# Designing a minibinder for a phytanoyl-CoA dioxygenase family protein

The edge of a β-strand poses a chemical problem. Its backbone offers hydrogen bonds, but a partner must also accommodate the greasy and polar side chains around it, and compensate for any water it strips from polar groups. Here that edge belongs to a phytanoyl-CoA dioxygenase family protein from Alphaproteobacteria, and the partner is a 69-residue minibinder.

Target sequence (possibly one domain of the protein): MQFSRDGATSHQKNWGAFFVAFPSAHEWNVPCQGWHIDANYTSSLWPTCGVKTFALLGDVVPRGGGTQILNGSHRLVHRWFQTHPPPAGAKSSDMRQLLQSHPYIGDLHRAGEPEKRVARFIHRAEEVDGIPLQVIEMTGAAGDVFVLHPLVLHVAAPNKATEPRFLLSGGITTDLWGWGP

Starting binder: MIEWSFKSIRFALDPEKKTLTITVGESSVTIDLEKHTATIRPNPEKEGKPISASALKVSARGIEVLSEA

Predicted structure:
Amino acid sequence: MQFSRDGATSHQKNWGAFFVAFPSAHEWNVPCQGWHIDANYTSSLWPTCGVKTFALLGDVVPRGGGTQILNGSHRLVHRWFQTHPPPAGAKSSDMRQLLQSHPYIGDLHRAGEPEKRVARFIHRAEEVDGIPLQVIEMTGAAGDVFVLHPLVLHVAAPNKATEPRFLLSGGITTDLWGWGP
Amino acid sequence: MIEWSFKSIRFALDPEKKTLTITVGESSVTIDLEKHTATIRPNPEKEGKPISASALKVSARGIEVLSEA
Repeated sequence: MQFSRDGATSHQKNWGAFFVAFPSAHEWNVPCQGWHIDANYTSSLWPTCGVKTFALLGDVVPRGGGTQILNGSHRLVHRWFQTHPPPAGAKSSDMRQLLQSHPYIGDLHRAGEPEKRVARFIHRAEEVDGIPLQVIEMTGAAGDVFVLHPLVLHVAAPNKATEPRFLLSGGITTDLWGWGP
Repeated sequence: MIEWSFKSIRFALDPEKKTLTITVGESSVTIDLEKHTATIRPNPEKEGKPISASALKVSARGIEVLSEA
């Protein structure tokens, strides 16, 4: 699906990649793998000029495969990189490892009982160094658009609904940068 | 100015000012793409204040900040 008609030198991307989450037999959880940001941190551009977008092509009910976001994490990520700057020449895997070295983000990546993880990360906001953090599921109706700060951590989550979930994952920027994963 | 839409939601990107304006019905938000602050206007005549948020949800009902959990 294309959302731009003129194709000018602007850095506007189309609505991005199309993703389907099929119904899953797995227990719904807060995933312990796959949490990421799409933006790359660089010493010269921080944060990236732009926003991350998700567009719902169909209804997404609770636990219906909506992407989970870590609310507040853009502040946490920014602060963590200020005090733990990535080394010169850092790759995506180095950035991911550095993020996971943060105690809260590390805990998010540690496997555990789904109900205990849901209770900790979704049902409770936890203050970490003055930043309230809470996992939020992106639910809504077909046609809804979520616009995220580029440093917000997010992850695909299981779909316990009966229908596939359809999503467009993209970004809007004035520069050429990676549109992320 | 680059303009496009998704269903009833309209987008306007100003590359020189580095702003993105999103409009649904009478409501709008203008996002400073460098500072990542958002100014929400419930109608065209109301001035808003810049806010910082993790995410915005834009729907036919309007513009909602997801940072209030």

Every structure here is a computer model, and every binding effect is predicted from those models, not measured.

At the start, the binder's sixth strand runs alongside target residues Val145 and Val147, while its first two strands cover a patch around the target's Trp15 and Ile172. Each mutant is made from the best design so far and compared with it. All substitutions are in the binder.

1. What does W4F/T39V do to target engagement? Result: probably no change, and neither substitution is kept. In the binder's first strand, Phe4 still rests on the target's Trp15 and Ile172, though it gives up the contacts Trp4 makes with Phe3 and Gln12. The smaller ring appears sufficient. Binder position 39 has no lasting contact before or after.

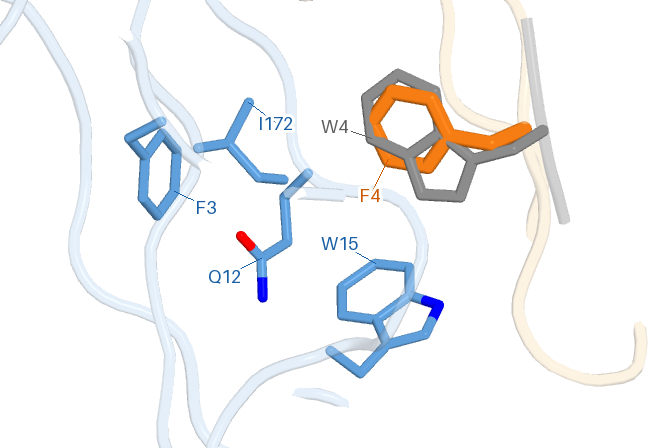
W4F beside target Phe3, Gln12, Trp15 and Ile172, with the old side chain gray, the new one orange and the target's residues blue. In every panel, a dashed line is a polar contact in that particular model; the discussion ignores those that don't recur across predictions.

2. What's the binding verdict on K18P/L20G/A69T? Result: unfavorable, with much weaker binding predicted, so the starting design stays. In the binder's third strand, Lys18 lies against the target's Cys49 and Thr174, and Leu20 against Ile172. Pro18 only grazes Cys49, and Gly20 loses its contact. Proline and glycine also suit strands poorly, so the fold may suffer along with the packing. Binder position 69 is peripheral.

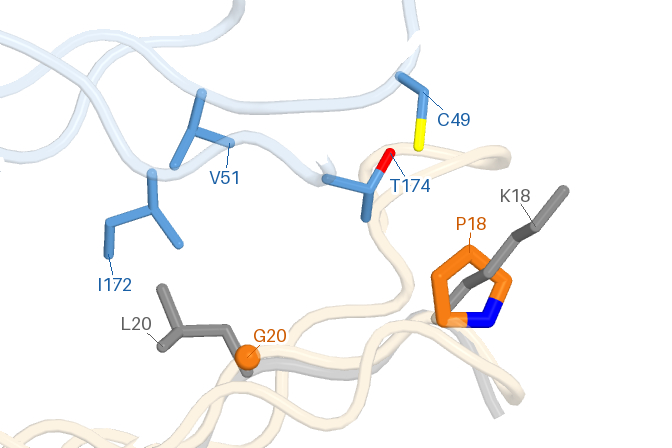
K18P/L20G near target Cys49, Val51, Ile172 and Thr174.

3. Is S54T/S59N likely to gain or lose affinity? Result: likely to lose a great deal, and it is discarded. The binder's Ser54, in a loop, hydrogen-bonds to the target's Asn71, His74 and Gly72 backbone. Thr54 keeps the backbone bond to target His149 but loses those others, perhaps because its extra methyl misplaces the hydroxyl. Binder Asn59 gains a hydrogen bond to target Asp144, which does not rescue the pair.

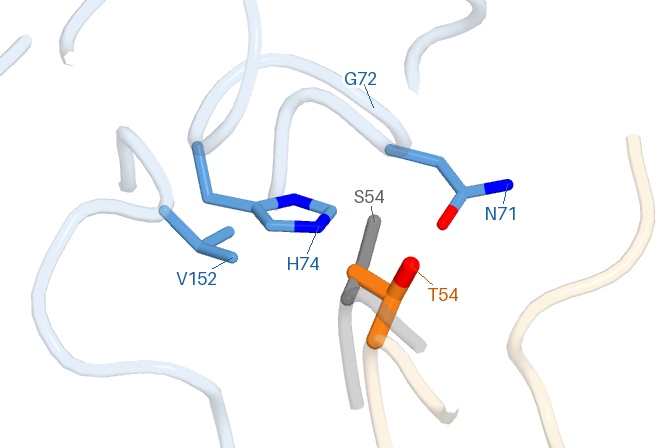
S54T among target Asn71, Gly72, His74 and Val152.

4. Is V58I/A60S a favorable change? Result: yes, it is predicted to bind better and becomes the best design so far. In the binder's sixth strand, Ile58 preserves the backbone hydrogen bond to target Val145 and now reaches Val147. Isoleucine keeps valine's strand-friendly branching while adding a carbon, a plausible source of the gain, although the two substitutions are not separated here. Binder Ser60, like the alanine before it, only brushes target Asp144.

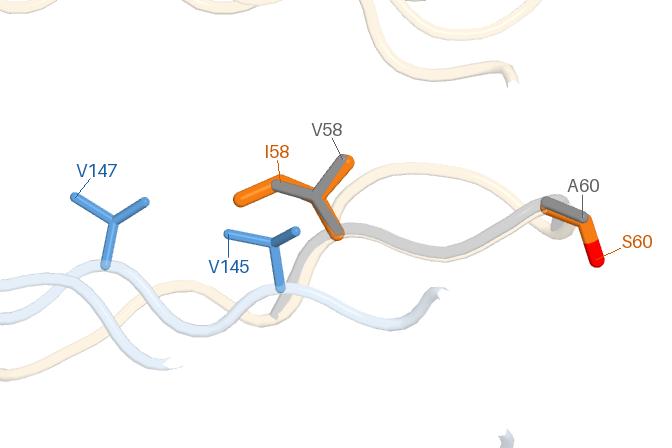
V58I/A60S near target Val145 and Val147.

5. Would I9V/L56K/L66F tighten or loosen the grip? Result: loosen it sharply, by prediction, so the mutant is dropped. Beforehand, binder Ile9 touches target Val145, Leu56 pairs its backbone with Val147, and Leu66 leans on Phe146. The mutant cannot be placed reliably on the target, leaving no new contacts to interpret. A charge in the pairing strand is one suspect, but any of the substitutions could contribute.

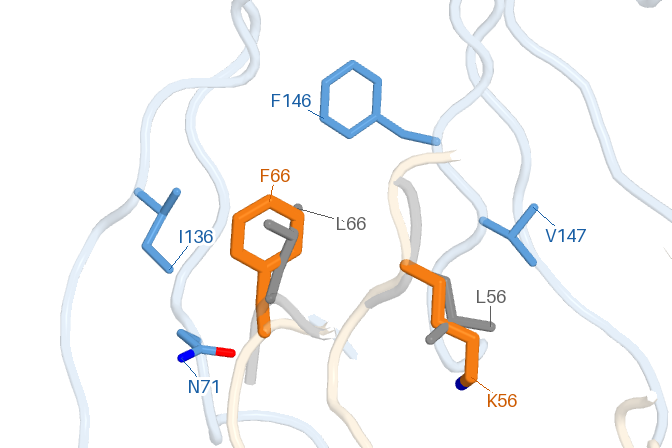
L66F and L56K with target Asn71, Ile136, Phe146 and Val147.

6. After S5I/L56F/K57N, how well does the binder bind? Result: probably far less well, and nothing carries forward. The binder's Lys57 forms a salt bridge with target Asp144 and a hydrogen bond to the Thr139 backbone. Shorter, uncharged Asn57 retains only the contact with target Phe146. Binder Phe56 keeps its backbone pairing, but Ile58 slips off target Val147, and position 5 stays out of the interface. Lost polar bonds and a crowded strand could both matter.

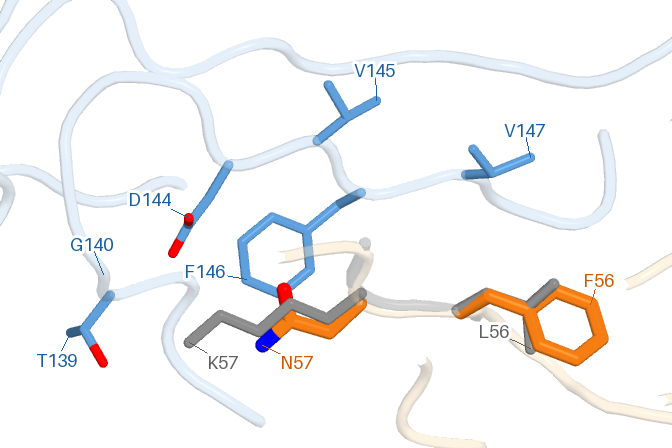
K57N and L56F along target Thr139, Asp144, Phe146 and Val147.

7. How does I2M/F6Q affect engagement? Result: probably much weaker engagement, so it is set aside. Phe6, in the binder's first strand, nestles among the target's Trp15, Ala55, Leu57, Gly143 and Val145. Gln6 barely reaches Trp15, and a polar amide is presumably a poor replacement for a ring in this greasy pocket. Binder Met2 also loses the contact Ile2 makes with target His11.

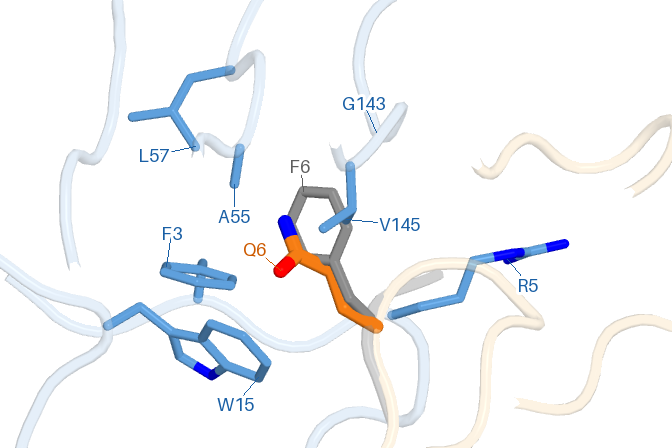
F6Q beside target Trp15, Ala55, Leu57, Gly143 and Val145.

8. What's the verdict on F6W/H36T/S54Q? Result: unfavorable, with a large predicted drop, and the best design so far stands. Binder Trp6 fills the same pocket and adds a hydrogen bond to the target's Gly143 backbone, though the binder's Trp4 and Phe11 lose some packing. Binder Thr36 gives up target Gly50 and Pro150, while Gln54 loses the hydrogen bonds to Gly72 and His74. The blame cannot be divided, but this is again a larger residue replacing Ser54 in a poorer mutant.

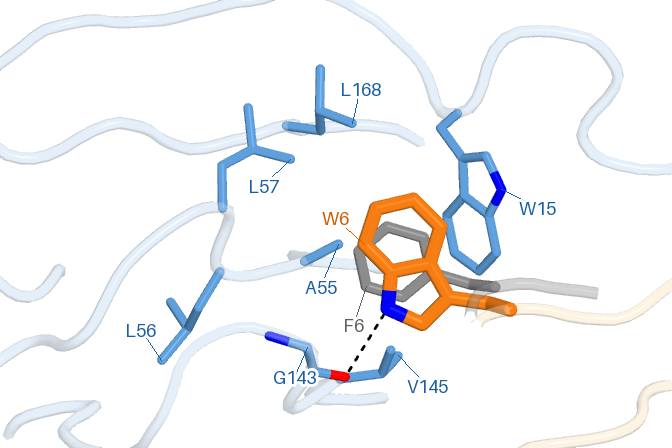
F6W among target Trp15, Ala55, Leu57, Gly143 and Val145.

9. Should K7E/L56I gain or lose affinity? Result: likely neither, and it is not adopted. Binder loop position 7 touches target Gly143 with either charge. Binder Ile56 maintains the backbone bond to target Val147, while Ile58 shifts its packing from Val147 to Val145. A similarly sized aliphatic side chain seems acceptable at position 56.

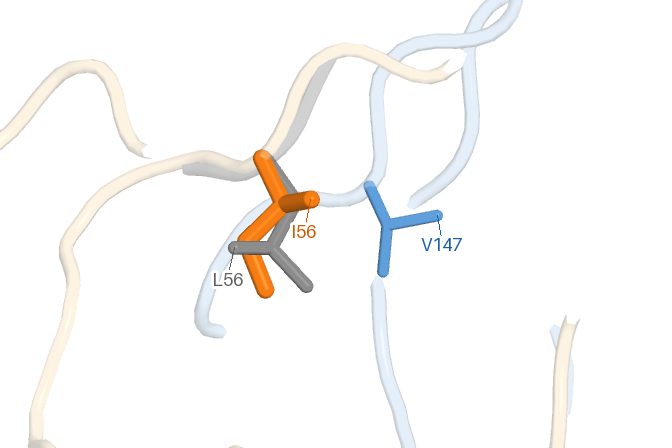
L56I next to target Val147.

10. Does H36L/S52D count as a favorable change? Result: yes, stronger binding is predicted, and both substitutions carry forward. In the binder's fifth strand, Leu36 sacrifices histidine's hydrogen bond to the target's Gly50 backbone but still sits against His149 and Pro150. Binder Asp52 hydrogen-bonds to target His74, which serine hardly reaches, and brings a negative charge near Arg75. Binder Ser54 loses its hydrogen bond to target Asn71, so that bond appears dispensable.

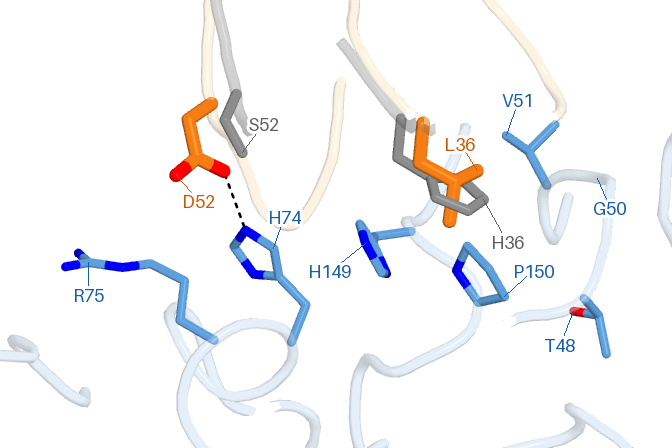
H36L/S52D with target Gly50, His74, Arg75, His149 and Pro150.

11. Would K57S/L66F/S67K make the grip tighter or looser? Result: looser, according to the prediction, so it is not kept. Binder Phe66 extends the loop's contacts from target Ile136 and Phe146 to Glu137 and Met138, and Lys67 settles on Ile136. Binder Ser57, however, loses lysine's bonds to target Asp144 and Thr139. The extra packing may be too little to replace those polar interactions.

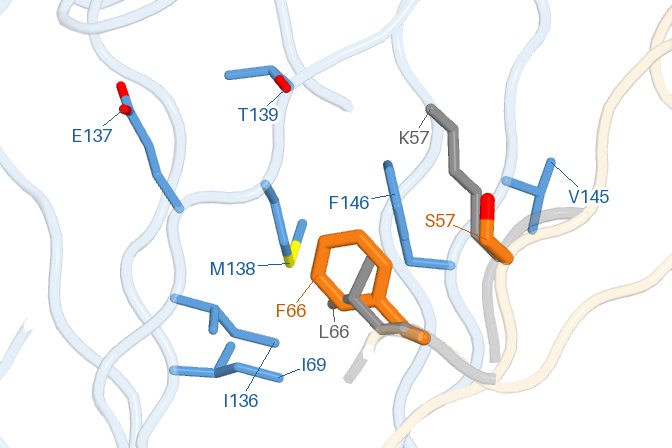
L66F and K57S near target Ile136, Glu137, Met138, Thr139 and Phe146.

12. How well does the binder hold on after L33Q/D52E? Result: probably much less well, and the mutant is discarded. Leu33, in a binder loop, bonds through its backbone to target Gly50 and lies against Val51 and Thr174. Gln33 abandons these for target Trp177, while binder Glu52 trades the His74 hydrogen bond for a salt bridge to Arg75. The whole binder shifts, and its Phe6 loses target Ala55 and Leu57. A new salt bridge evidently need not offset disturbed packing.

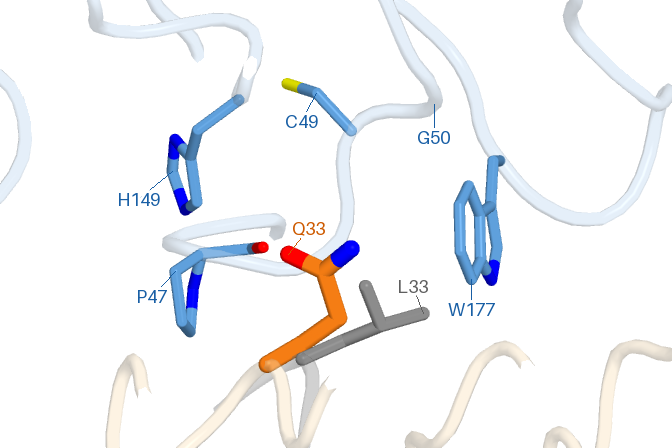
L33Q near target Pro47, Cys49, Gly50 and Trp177, with the old binder laid onto the new pose.

13. What is the consequence of W4F/L66V/S67G for engagement? Result: probably stronger engagement, making this the best design so far. Binder Phe4 touches target Gln12 as well as Trp15 and Ile172. Binder Val66 retains leucine's contacts with target Ile136 and Phe146, and Gly67 only skims the surface. The contacts change too little to explain the gain. W4F is neutral alongside T39V in mutant 1, which hints at the loop substitutions without isolating them.

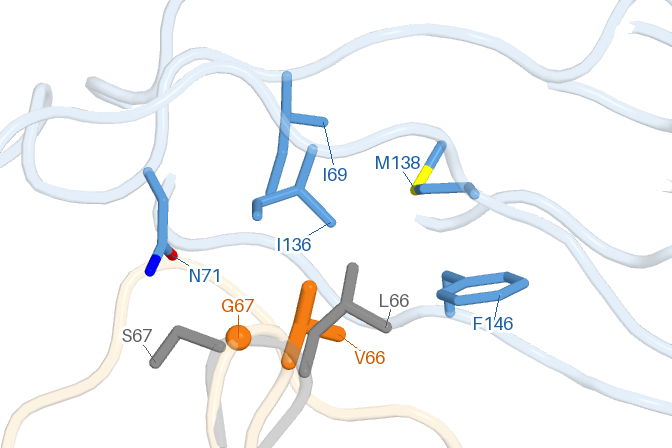
L66V/S67G beside target Asn71, Ile136 and Phe146.

14. What's the binding verdict on D52W/K57V? Result: unfavorable, with far weaker binding expected, so neither is kept. In the best design so far, binder Asp52 makes both a hydrogen bond to target His74 and a salt bridge to Arg75. Trp52 merely lies against target His74 and His149. Binder Val57 loses the bonds to target Asp144 and Thr139, and Val66 loses its packing. Both substitutions remove a charge from beside its opposite, which probably accounts for much of the loss.

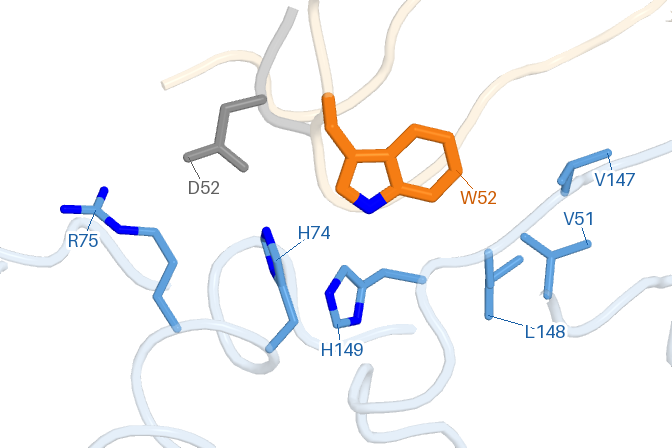
D52W near target His74, Arg75 and His149.

15. Is K7F/I58N likely to gain or lose affinity? Result: likely to lose heavily, and it is dropped. Binder Asn58 loses both the backbone bond to target Val145 and the packing on Val147, while Phe7 leaves Gly143. The binder moves, and its Val66 comes away too. Asparagine is polar and a poor strand former, so disrupted pairing is a reasonable guess, though Phe7 may contribute.

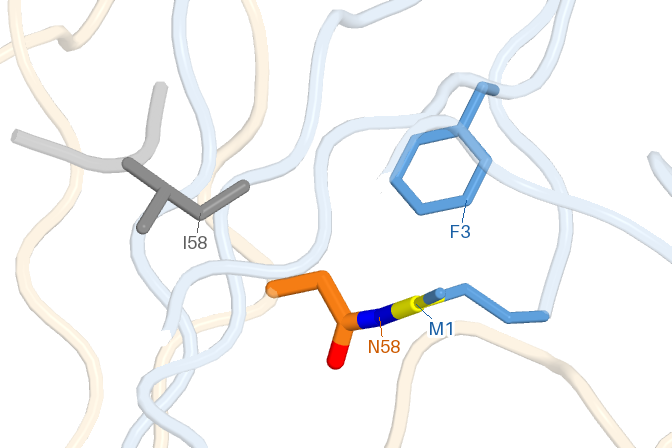
I58N with target Met1 and Phe3, the old binder laid onto the new pose.

16. Is L36H/S60A favorable for binding? Result: predicted to be neutral, so Leu36 and Ser60 remain. Binder His36 regains hydrogen bonds to the target's Thr48 and Gly50 backbone, loses Pro47, and keeps His149 and Pro150. Binder position 60 remains marginal. Undoing these two substitutions together costs nothing apparent, which suggests that Ile58 and Asp52 drive the gains in mutants 4 and 10.

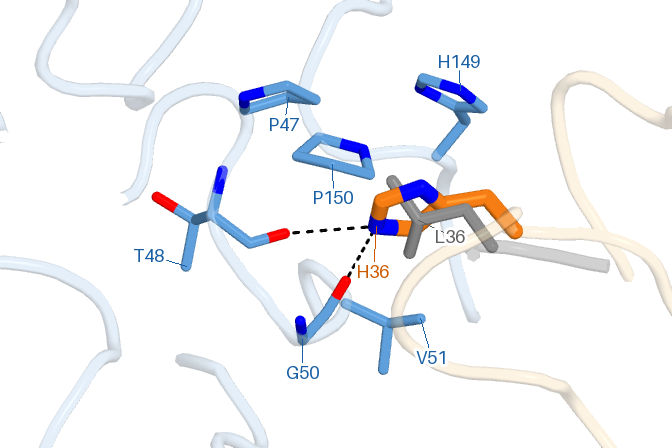
L36H among target Pro47, Thr48, Gly50, His149 and Pro150.

17. Would I9V/L13M/L56K tighten or loosen the grip? Result: it is predicted to loosen it greatly, and nothing is carried forward. Binder Ile9 and Leu13 ordinarily touch target Val145 and Ile172, and Leu56 pairs with Val147. As in mutant 5, no trustworthy bound arrangement emerges. Both mutants contain I9V and L56K, casting suspicion on that pair without distinguishing between them.

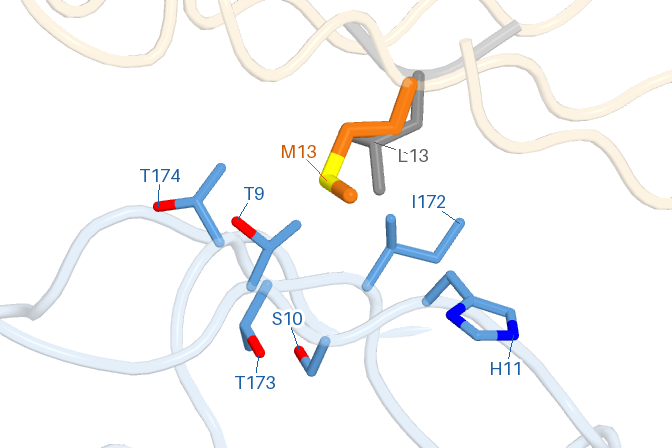
L13M near target Thr9, His11, Ile172 and Thr174, with the mutant laid onto the earlier design's pose.

The best design overall is mutant 13, which carries W4F/H36L/S52D/V58I/A60S/L66V/S67G. It is predicted to bind far better than the starting design, and its interface is modelled with confidence.

Final binder: MIEFSFKSIRFALDPEKKTLTITVGESSVTIDLEKLTATIRPNPEKEGKPIDASALKISSRGIEVVGEA

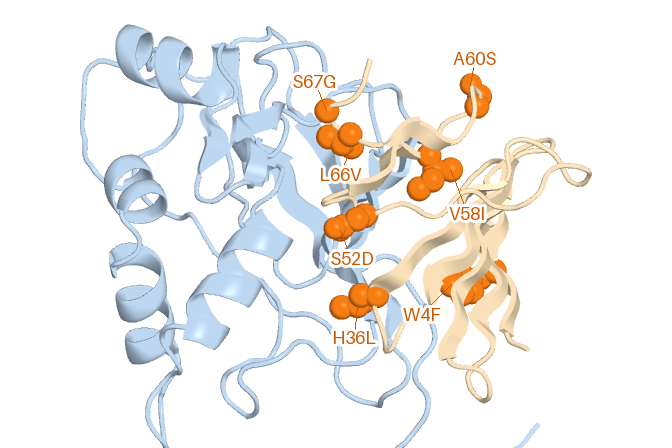
The final complex, with the target pale blue, the binder pale orange and the side chains that differ from the start as orange spheres.

What does this target want from a binder? The predictions favor a strand that pairs with the target's Val145 and Val147, with aliphatic side chains at binder positions 56 (leucine or isoleucine) and 58 (isoleucine). Around it they favor hydrophobic cover: binder Phe6 in the pocket by target Trp15, an aromatic ring at position 4, and Ile9, Phe11, Leu13 and Leu20 over target Val145 and Ile172. Binder Leu33 sits against target Val51, leucine or histidine at 36 against Pro150, and a compact Val66 against Ile136 and Phe146.

The favored polar contacts are specific: binder Lys57 for target Asp144 and Thr139, Asp52 for His74 and Arg75, and a small Ser54 for Gly72 and His74. Since substitutions are tested in groups, each preference is an inference. With that caution, the predictions argue against removing those charges, enlarging Ser54, placing polar side chains at binder positions 6, 33 or 58, combining Val9 with Lys56, or putting proline and glycine into the third strand.